# Side-chain swaps in a minibinder against a Chloroflexota response regulator receiver protein

The surface that the binder covers on this response regulator receiver protein from Chloroflexota consists of a helical face, a neighbouring strand and the loop that follows it. It is largely nonpolar, with acidic residues at its margins. The 75-residue minibinder meets it with its first two helices.

Target sequence: MTNGKGGREVDRKRVILIGDRWETQMLAACALEGAGYDAITLFDKRRAVEAVKDIKPDLVLLDMDLPKLRSVQIVRSLRRDAATQNVPIIGIVSSGEEQAVAGRFNGLADVFPQPFDKRTLLRKVRKVLRDGRTERNGR

Starting binder sequence: MSRLLKLALRVGISYFEETGDPDGFLMVVGQYAKDNEDDEEFMKYLRIVKNSKSEEEKKKAVEKIIEKYGEEANQ

The predicted pose of the binder on its target:
């Protein structure tokens, strides 16, 4: 939290958007910024782990399109590093792959398909940030 | 400059700085360019990115947009 900044922007949640598809990045960034989040884009997945460590975001939104192996390695690397092991990760997947990815991928807080609308994205982001704040699923 | 164009510039600049791809910059920023169409200098550089046959000329035009408009986009 930065002292001396006024208003609600002092404590904006930071979401890093990782993926190489600019249309997905822009749609997600537009939705997040409009809802009061600080959206930070990263297109080069090779720099994902470094960027998450440097930026220390509250949430990672990871475009898990091809190549899928790179996305798997990113999730695993983030979970192995003490500095990033607890950051929630939401995966964006191809339509129809939600169940397979969610069931096979340890380390994702949620998944949702593309194409997507902003209401669905924001609902999932809000839920994940709420649950991560409590360190459990509020049951 | 409109709020959406500022966001598009931030996203497009991020993309260009990571990839060096001026055509991808145009795909992001161009969707919102009419919000600043009265700025002759802005539109001049965008048209260079769109129409030039020279990759180097396109890159220089993007760099000029970043130089002149990048700071405003972050405000």
């Amino acid at each position: 939290m930065t002292n001396g900044k006024g208003g609600r922007e002092v404590d904006r949640k930071r979401v890093i958007l990782i993926g190489d598809r600019w249309e997905t990045q822009m749609l997600a960034a537009c939705a997040l910024e409009g809802a009061g989040y600080d959206a930070i884009t990263l297109f080069d997945k090779r720099r994902a782990v470094e960027a998450v460590k440097d930026i220390k975001p509250d949430l990672v939104l990871l475009d898990m399109d091809l190549p899928k192996l790179r996305s798997v390695q990113i999730v695993r690397s983030l979970r192995r590093d003490a500095a990033t092991q607890n950051v929630p990760i939401i995966g964006i997947v191809s339509s129809g792959e939600e169940q397979a990815v969610a069931g096979r991928f340890n380390g994702l807080a949620d998944v949702f398909p593309q194409p997507f609308d902003k209401r669905t994205l924001l609902r999932k982001v809000r839920k994940v940030l709420r649950d991560g704040r409590t360190e459990r699923n509020g049951r | 400059m409109s709020r959406l164009l500022k966001l598009a510039l931030r996203v497009g600049i991020s993309y260009f700085e990571e990839t060096g791809d001026p055509d991808g910059f145009l795909m992001v920023v161009g969707q919102y360019a009419k919000d600043n169409e009265d700025d002759e200098e802005f539109m001049k550089y965008l048209r260079i990115v769109k129409n030039s046959k020279s990759e180097e000329e396109k890159k220089k035009a993007v760099e000029k947009i970043i130089e002149k408009y990048g700071e405003e986009a972050n405000q």

The target's helical face presents Trp22, Met26, Ala29, Cys30 and Glu33, the strand Thr41 and Leu42, and the loop Phe43 and Asp44. All structures and binding effects described here are computed, not measured. Each design is compared with the parent sequence, the best one up to that point.

## M27Q

M27Q is predicted to make binding no different. Met27, on binder helix 2, rests against the target's Trp22, and glutamine keeps that contact while adding a hydrogen bond to it. Elsewhere, binder Ser14 loses its backbone hydrogen bond to Thr41 and binder Glu18 leaves Leu42, which may offset the gain. The swap is not kept.

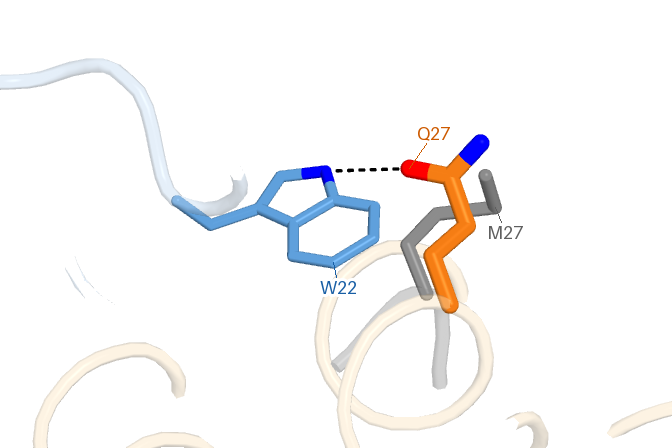
M27Q beside Trp22, with the old side chain gray, the new one orange and target residues blue. In every panel, a dashed line is a polar contact in that particular model; the description keeps to bonds found in a majority of the models.

## Y15I

Per the model, binding moves downward after Y15I. Tyr15, on binder helix 1, lies against the target's Phe43, and with isoleucine no reliable pose emerges. A short, branched side chain probably cannot replace the broad face that one aromatic ring offers another. Tyr15 stays.

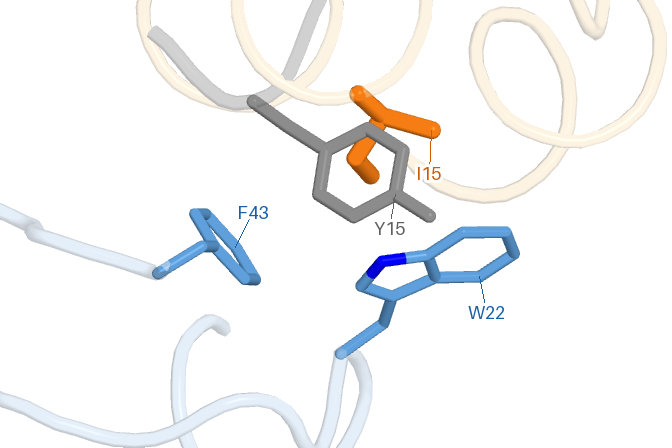
Y15I with the target's Trp22 and Phe43.

## A8K

Incorporating A8K is expected to reduce affinity. Ala8, on binder helix 1, touches the target's Met26, whereas the lysine variant cannot be placed with confidence. A long, charged side chain plausibly crowds a close nonpolar contact, and alanine is retained.

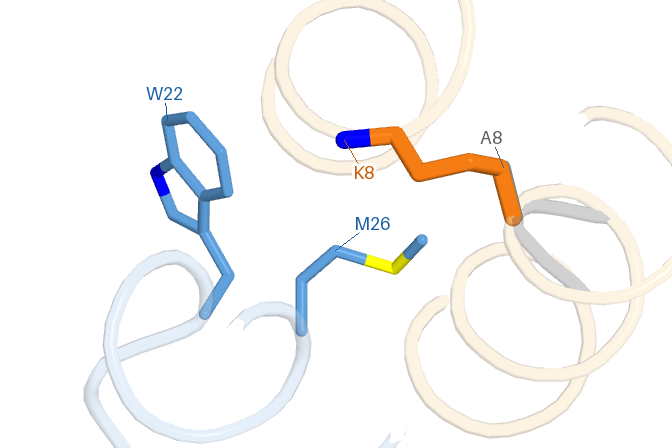
A8K, laid onto the earlier design's pose, with the target's Trp22 and Met26.

## E18A

E18A makes predicted binding stronger. Glu18, on binder helix 1, contacts the target's Leu42 and Phe43 and hydrogen-bonds to the backbone of Phe43 and Asp44. Alanine keeps only the Phe43 contact, while binder Ser14 now also reaches that ring. The lost hydrogen bonds may have been worth less than the cost of holding a carboxylate near the acidic Asp44. This design becomes the parent sequence.

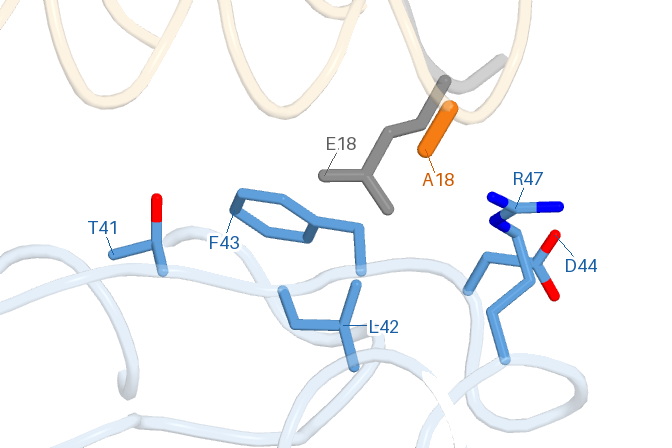
E18A with the target's Thr41, Leu42, Phe43, Asp44 and Arg47.

## S14K

Modelled binding falls sharply after S14K. Ser14, on binder helix 1, hydrogen-bonds to the target's Thr41, including its backbone, and touches Phe43. Lysine leaves the pose uncertain, probably because it is too long to take over from a small hydroxyl so close to the strand. Serine stays.

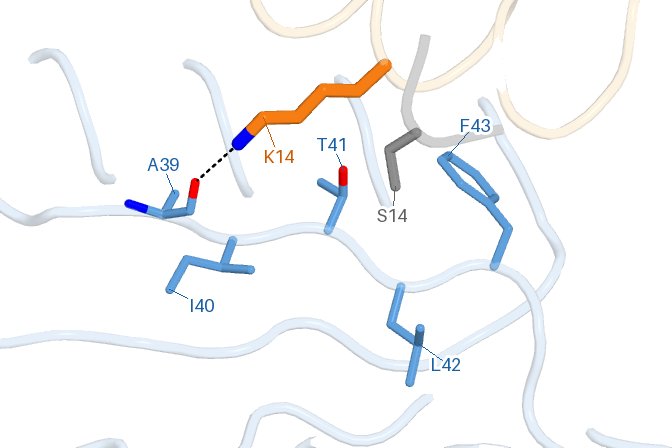
S14K beside target residues Ala39 to Phe43.

## A18N

Incorporating A18N lowers the expected affinity. Binder Ala18 touches only the target's Phe43, and asparagine extends to Asp44 as well, but binder Val11 loses contact with Thr41. The larger side chain may nudge helix 1 away from the strand. The parent sequence is unchanged.

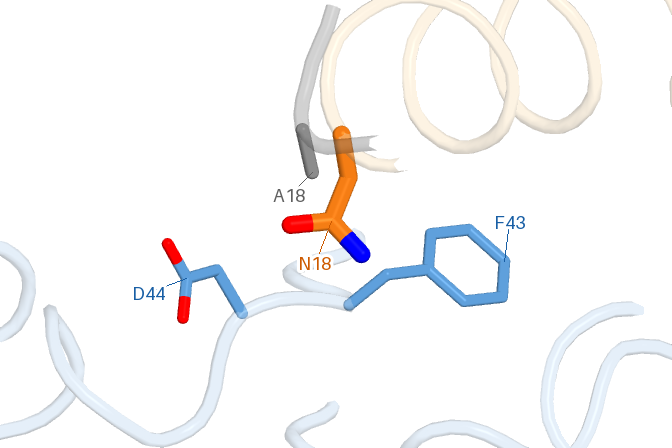
A18N with the target's Phe43 and Asp44.

## A18L

A18L makes computed binding much weaker. Alanine's contact with the target's Phe43 gives way to a complex with no dependable pose. Leucine would ordinarily suit an aromatic neighbour, so the result suggests that fit matters more here than hydrophobicity. Ala18 is retained.

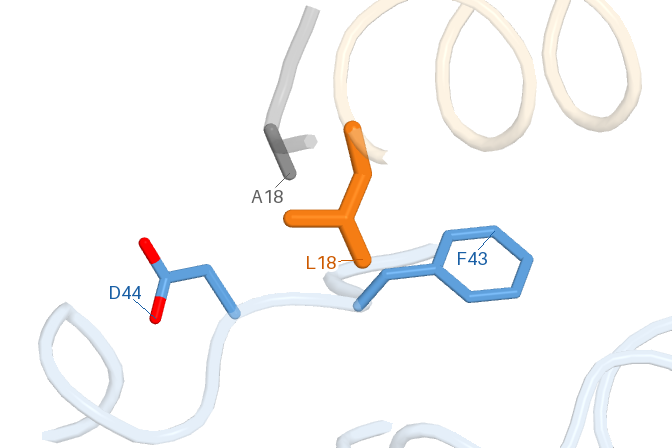
A18L with the target's Phe43 and Asp44.

## V11T

In the model, binding declines after V11T. Val11, on binder helix 1, links the target's Met26 to Thr41 and Phe43, and the threonine variant has no secure placement. Threonine is nearly the same shape as valine, so the likely cost is a hydroxyl replacing a methyl in mostly nonpolar surroundings. Valine stays.

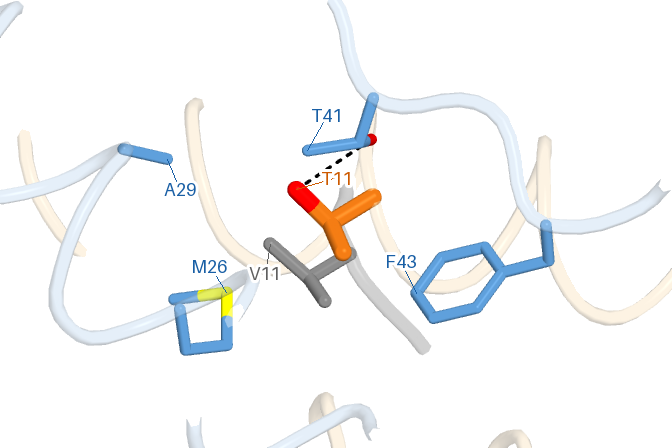
V11T among the target's Met26, Ala29, Thr41 and Phe43.

## Y15F, A18F and Q31N

Incorporating Y15F, A18F and Q31N together is predicted to reduce affinity. On binder helix 1, Phe15 keeps the target's Phe43 and adds Trp22, while Phe18 keeps Phe43 and adds Asp44. On helix 2, Gln31 only grazes Trp22, and Asn31 has no lasting contact. Added bulk at position 18 is a plausible cause, given the earlier swaps there, but the effects cannot be separated. None is carried forward.

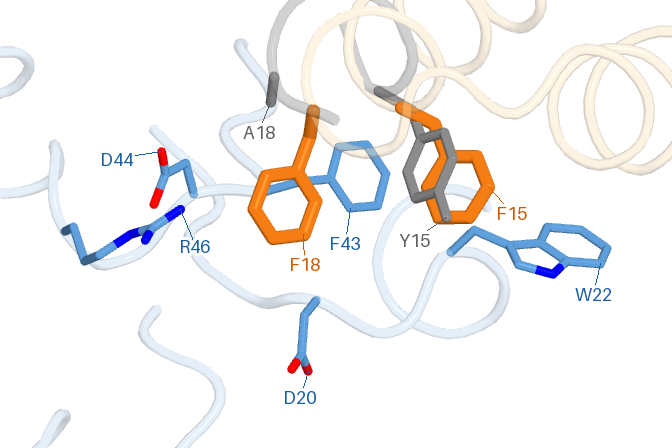
Y15F and A18F with the target's Asp20, Trp22, Phe43, Asp44 and Arg46.

## M27R

M27R leaves predicted binding about the same. Arginine rests against the target's Trp22 as methionine does. That a charged side chain serves equally well suggests that this binder position is partly exposed to solvent. The swap is not adopted.

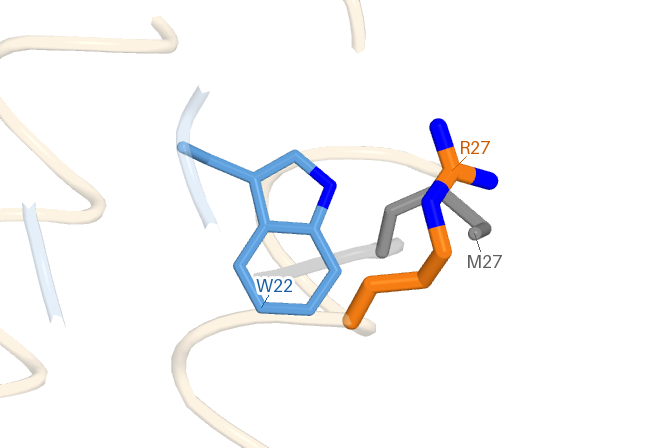
M27R beside the target's Trp22.

## V28D

Per the model, binding drops steeply after V28D. Val28, on binder helix 2, also contacts the target's Trp22, but aspartate yields no trustworthy pose. Position 28 appears more enclosed than its neighbour, so a carboxylate would shed water without finding a partner. The swap is discarded.

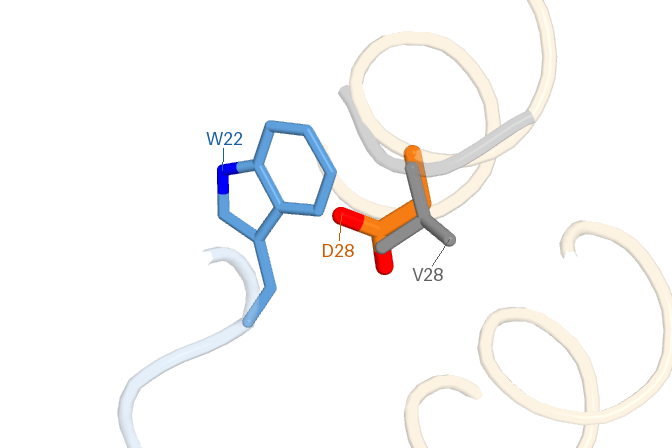
V28D beside the target's Trp22.

## M27Q with Ala18 in place

Incorporating M27Q into the current parent sequence is expected to boost affinity. Glutamine again keeps methionine's contact with the target's Trp22 and adds a hydrogen bond. This time the contacts with the strand survive, and binder Ala18 also touches Asp44. The earlier neutral result came with Glu18 present, so the value of a swap can evidently depend on its background. This design becomes the parent sequence.

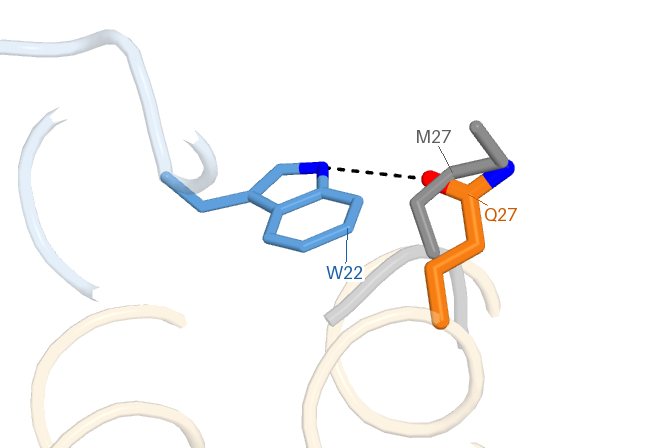
M27Q with the target's Trp22.

## R3Y, Q27H and E71Q

R3Y, Q27H and E71Q together make modelled binding much weaker. Arg3, on binder helix 1, has no persistent target contact, whereas Tyr3 hydrogen-bonds to the target's Glu33. His27 stays against Trp22 but lacks glutamine's hydrogen bond, and position 71, on helix 4, is out of contact in both forms. The contacts do not account for so large a loss, and no single swap can be blamed. All are dropped.

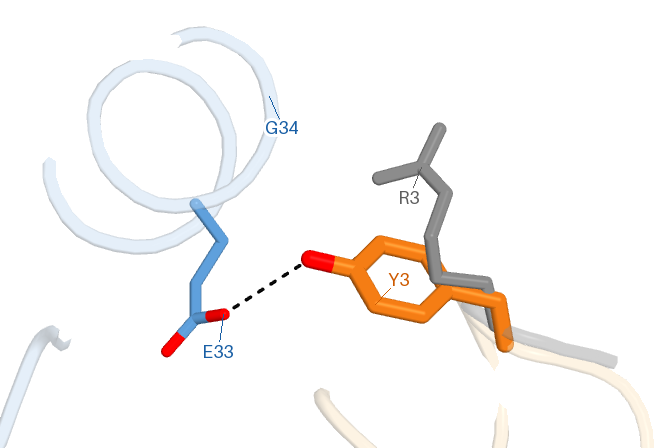
R3Y near the target's Glu33 and Gly34.

## N51D

Computed binding moves neither up nor down after N51D. Position 51, on binder helix 3, makes no steady contact with the target as either asparagine or aspartate, which fits the lack of effect. The parent sequence stands.

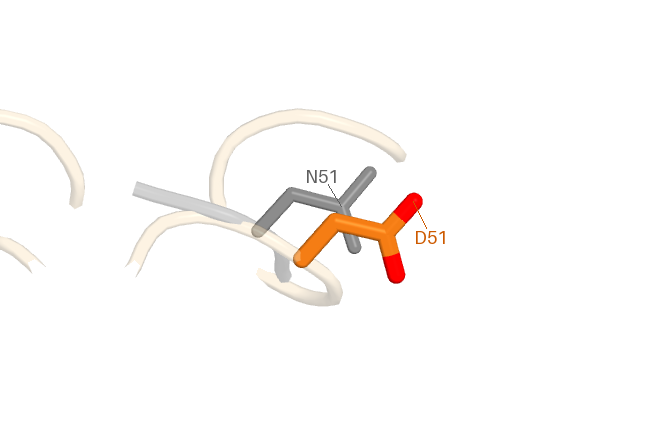
N51D, with no target residue close enough to be drawn.

## L7M

Incorporating L7M greatly reduces predicted affinity. Leu7, on binder helix 1, sits against the target's Met26, Ala29, Cys30 and Glu33, and methionine touches the same residues. The contacts therefore do not explain the loss, although leucine's compact, branched shape may fit this site better than a flexible chain. Leu7 stays.

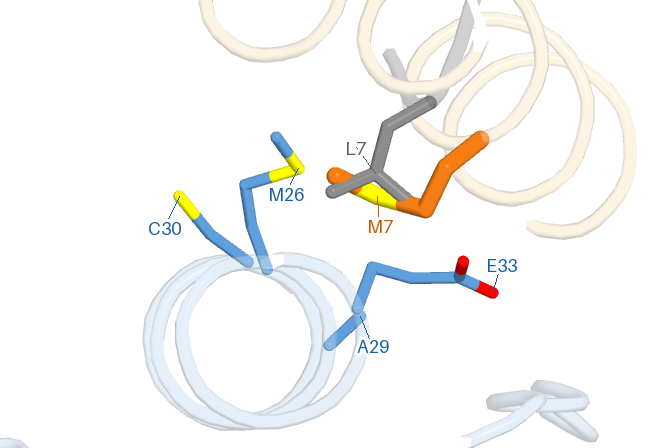
L7M against the target's Met26, Ala29, Cys30 and Glu33.

## L26Q, V28L and N51D

L26Q, V28L and N51D together are predicted to make binding stronger. Leu28 keeps valine's contact with the target's Trp22 and extends to Met26. Binder positions 26, on helix 2, and 51 stay clear of the target before and after. Fuller nonpolar packing by Leu28 is an attractive explanation, especially as N51D alone is neutral, but an indirect effect of L26Q cannot be excluded. All three enter the parent sequence.

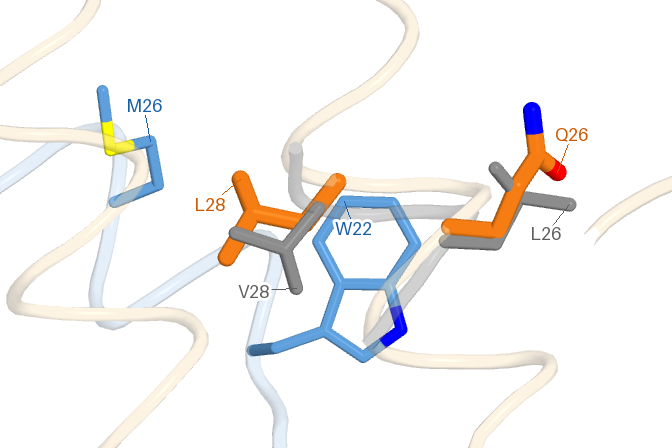
V28L and L26Q with the target's Trp22 and Met26.

## L7F

Per the model, binding falls markedly after L7F. Binder Leu7's seat on the target's Met26, Ala29, Cys30 and Glu33 is replaced by an uncertain pose. Since methionine also fares badly, the site seems to select for leucine's shape rather than for nonpolar character alone. The swap is not kept.

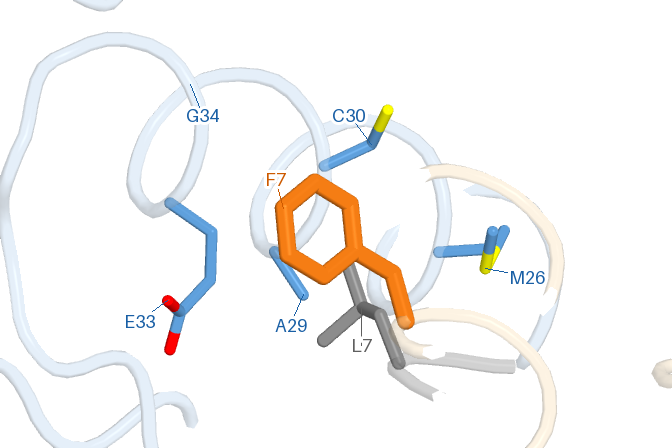
L7F with the target's Met26, Ala29, Cys30, Glu33 and Gly34.

## The final sequence and what the target favors

The best design carries E18A, L26Q, M27Q, V28L and N51D. It is predicted to bind far better than the starting binder, with a confidently modelled interface.

Final binder sequence: MSRLLKLALRVGISYFEATGDPDGFQQLVGQYAKDNEDDEEFMKYLRIVKDSKSEEEKKKAVEKIIEKYGEEANQ

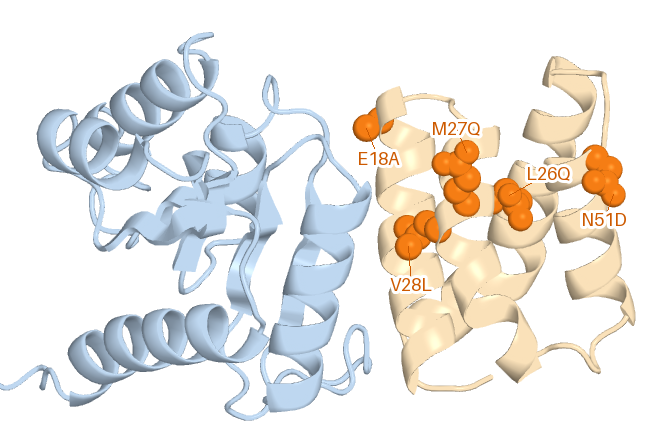
The whole final complex, with the target pale blue, the binder pale orange and the side chains that differ from the start as orange spheres.

On binder helix 1, the predictions favor closely fitted side chains. These are leucine at position 7 against the target's helical face, alanine at 8 against Met26, and nonpolar valine at 11 between Met26, Thr41 and Phe43. A small hydroxyl at 14 hydrogen-bonds to Thr41, an aromatic ring at 15 meets Trp22 and Phe43, and alanine is the best residue tried at 18. Binder Arg10 forms a salt bridge with Glu33, and binder Tyr32 contacts Met26, although neither is tested by a swap.

On helix 2, the predictions favor a nonpolar residue at 28, with leucine reaching both Trp22 and Met26. Position 27 tolerates polar side chains and does best with glutamine, although its hydrogen bond to Trp22 is absent from the final model.

The changes to avoid, by these predictions, are lysine at 8 or 14, a polar group at 11, a negative charge at 28, loss of the ring at 15, added bulk at 18, and methionine or phenylalanine at 7. Across this surface, a close fit appears to count for more than added contacts.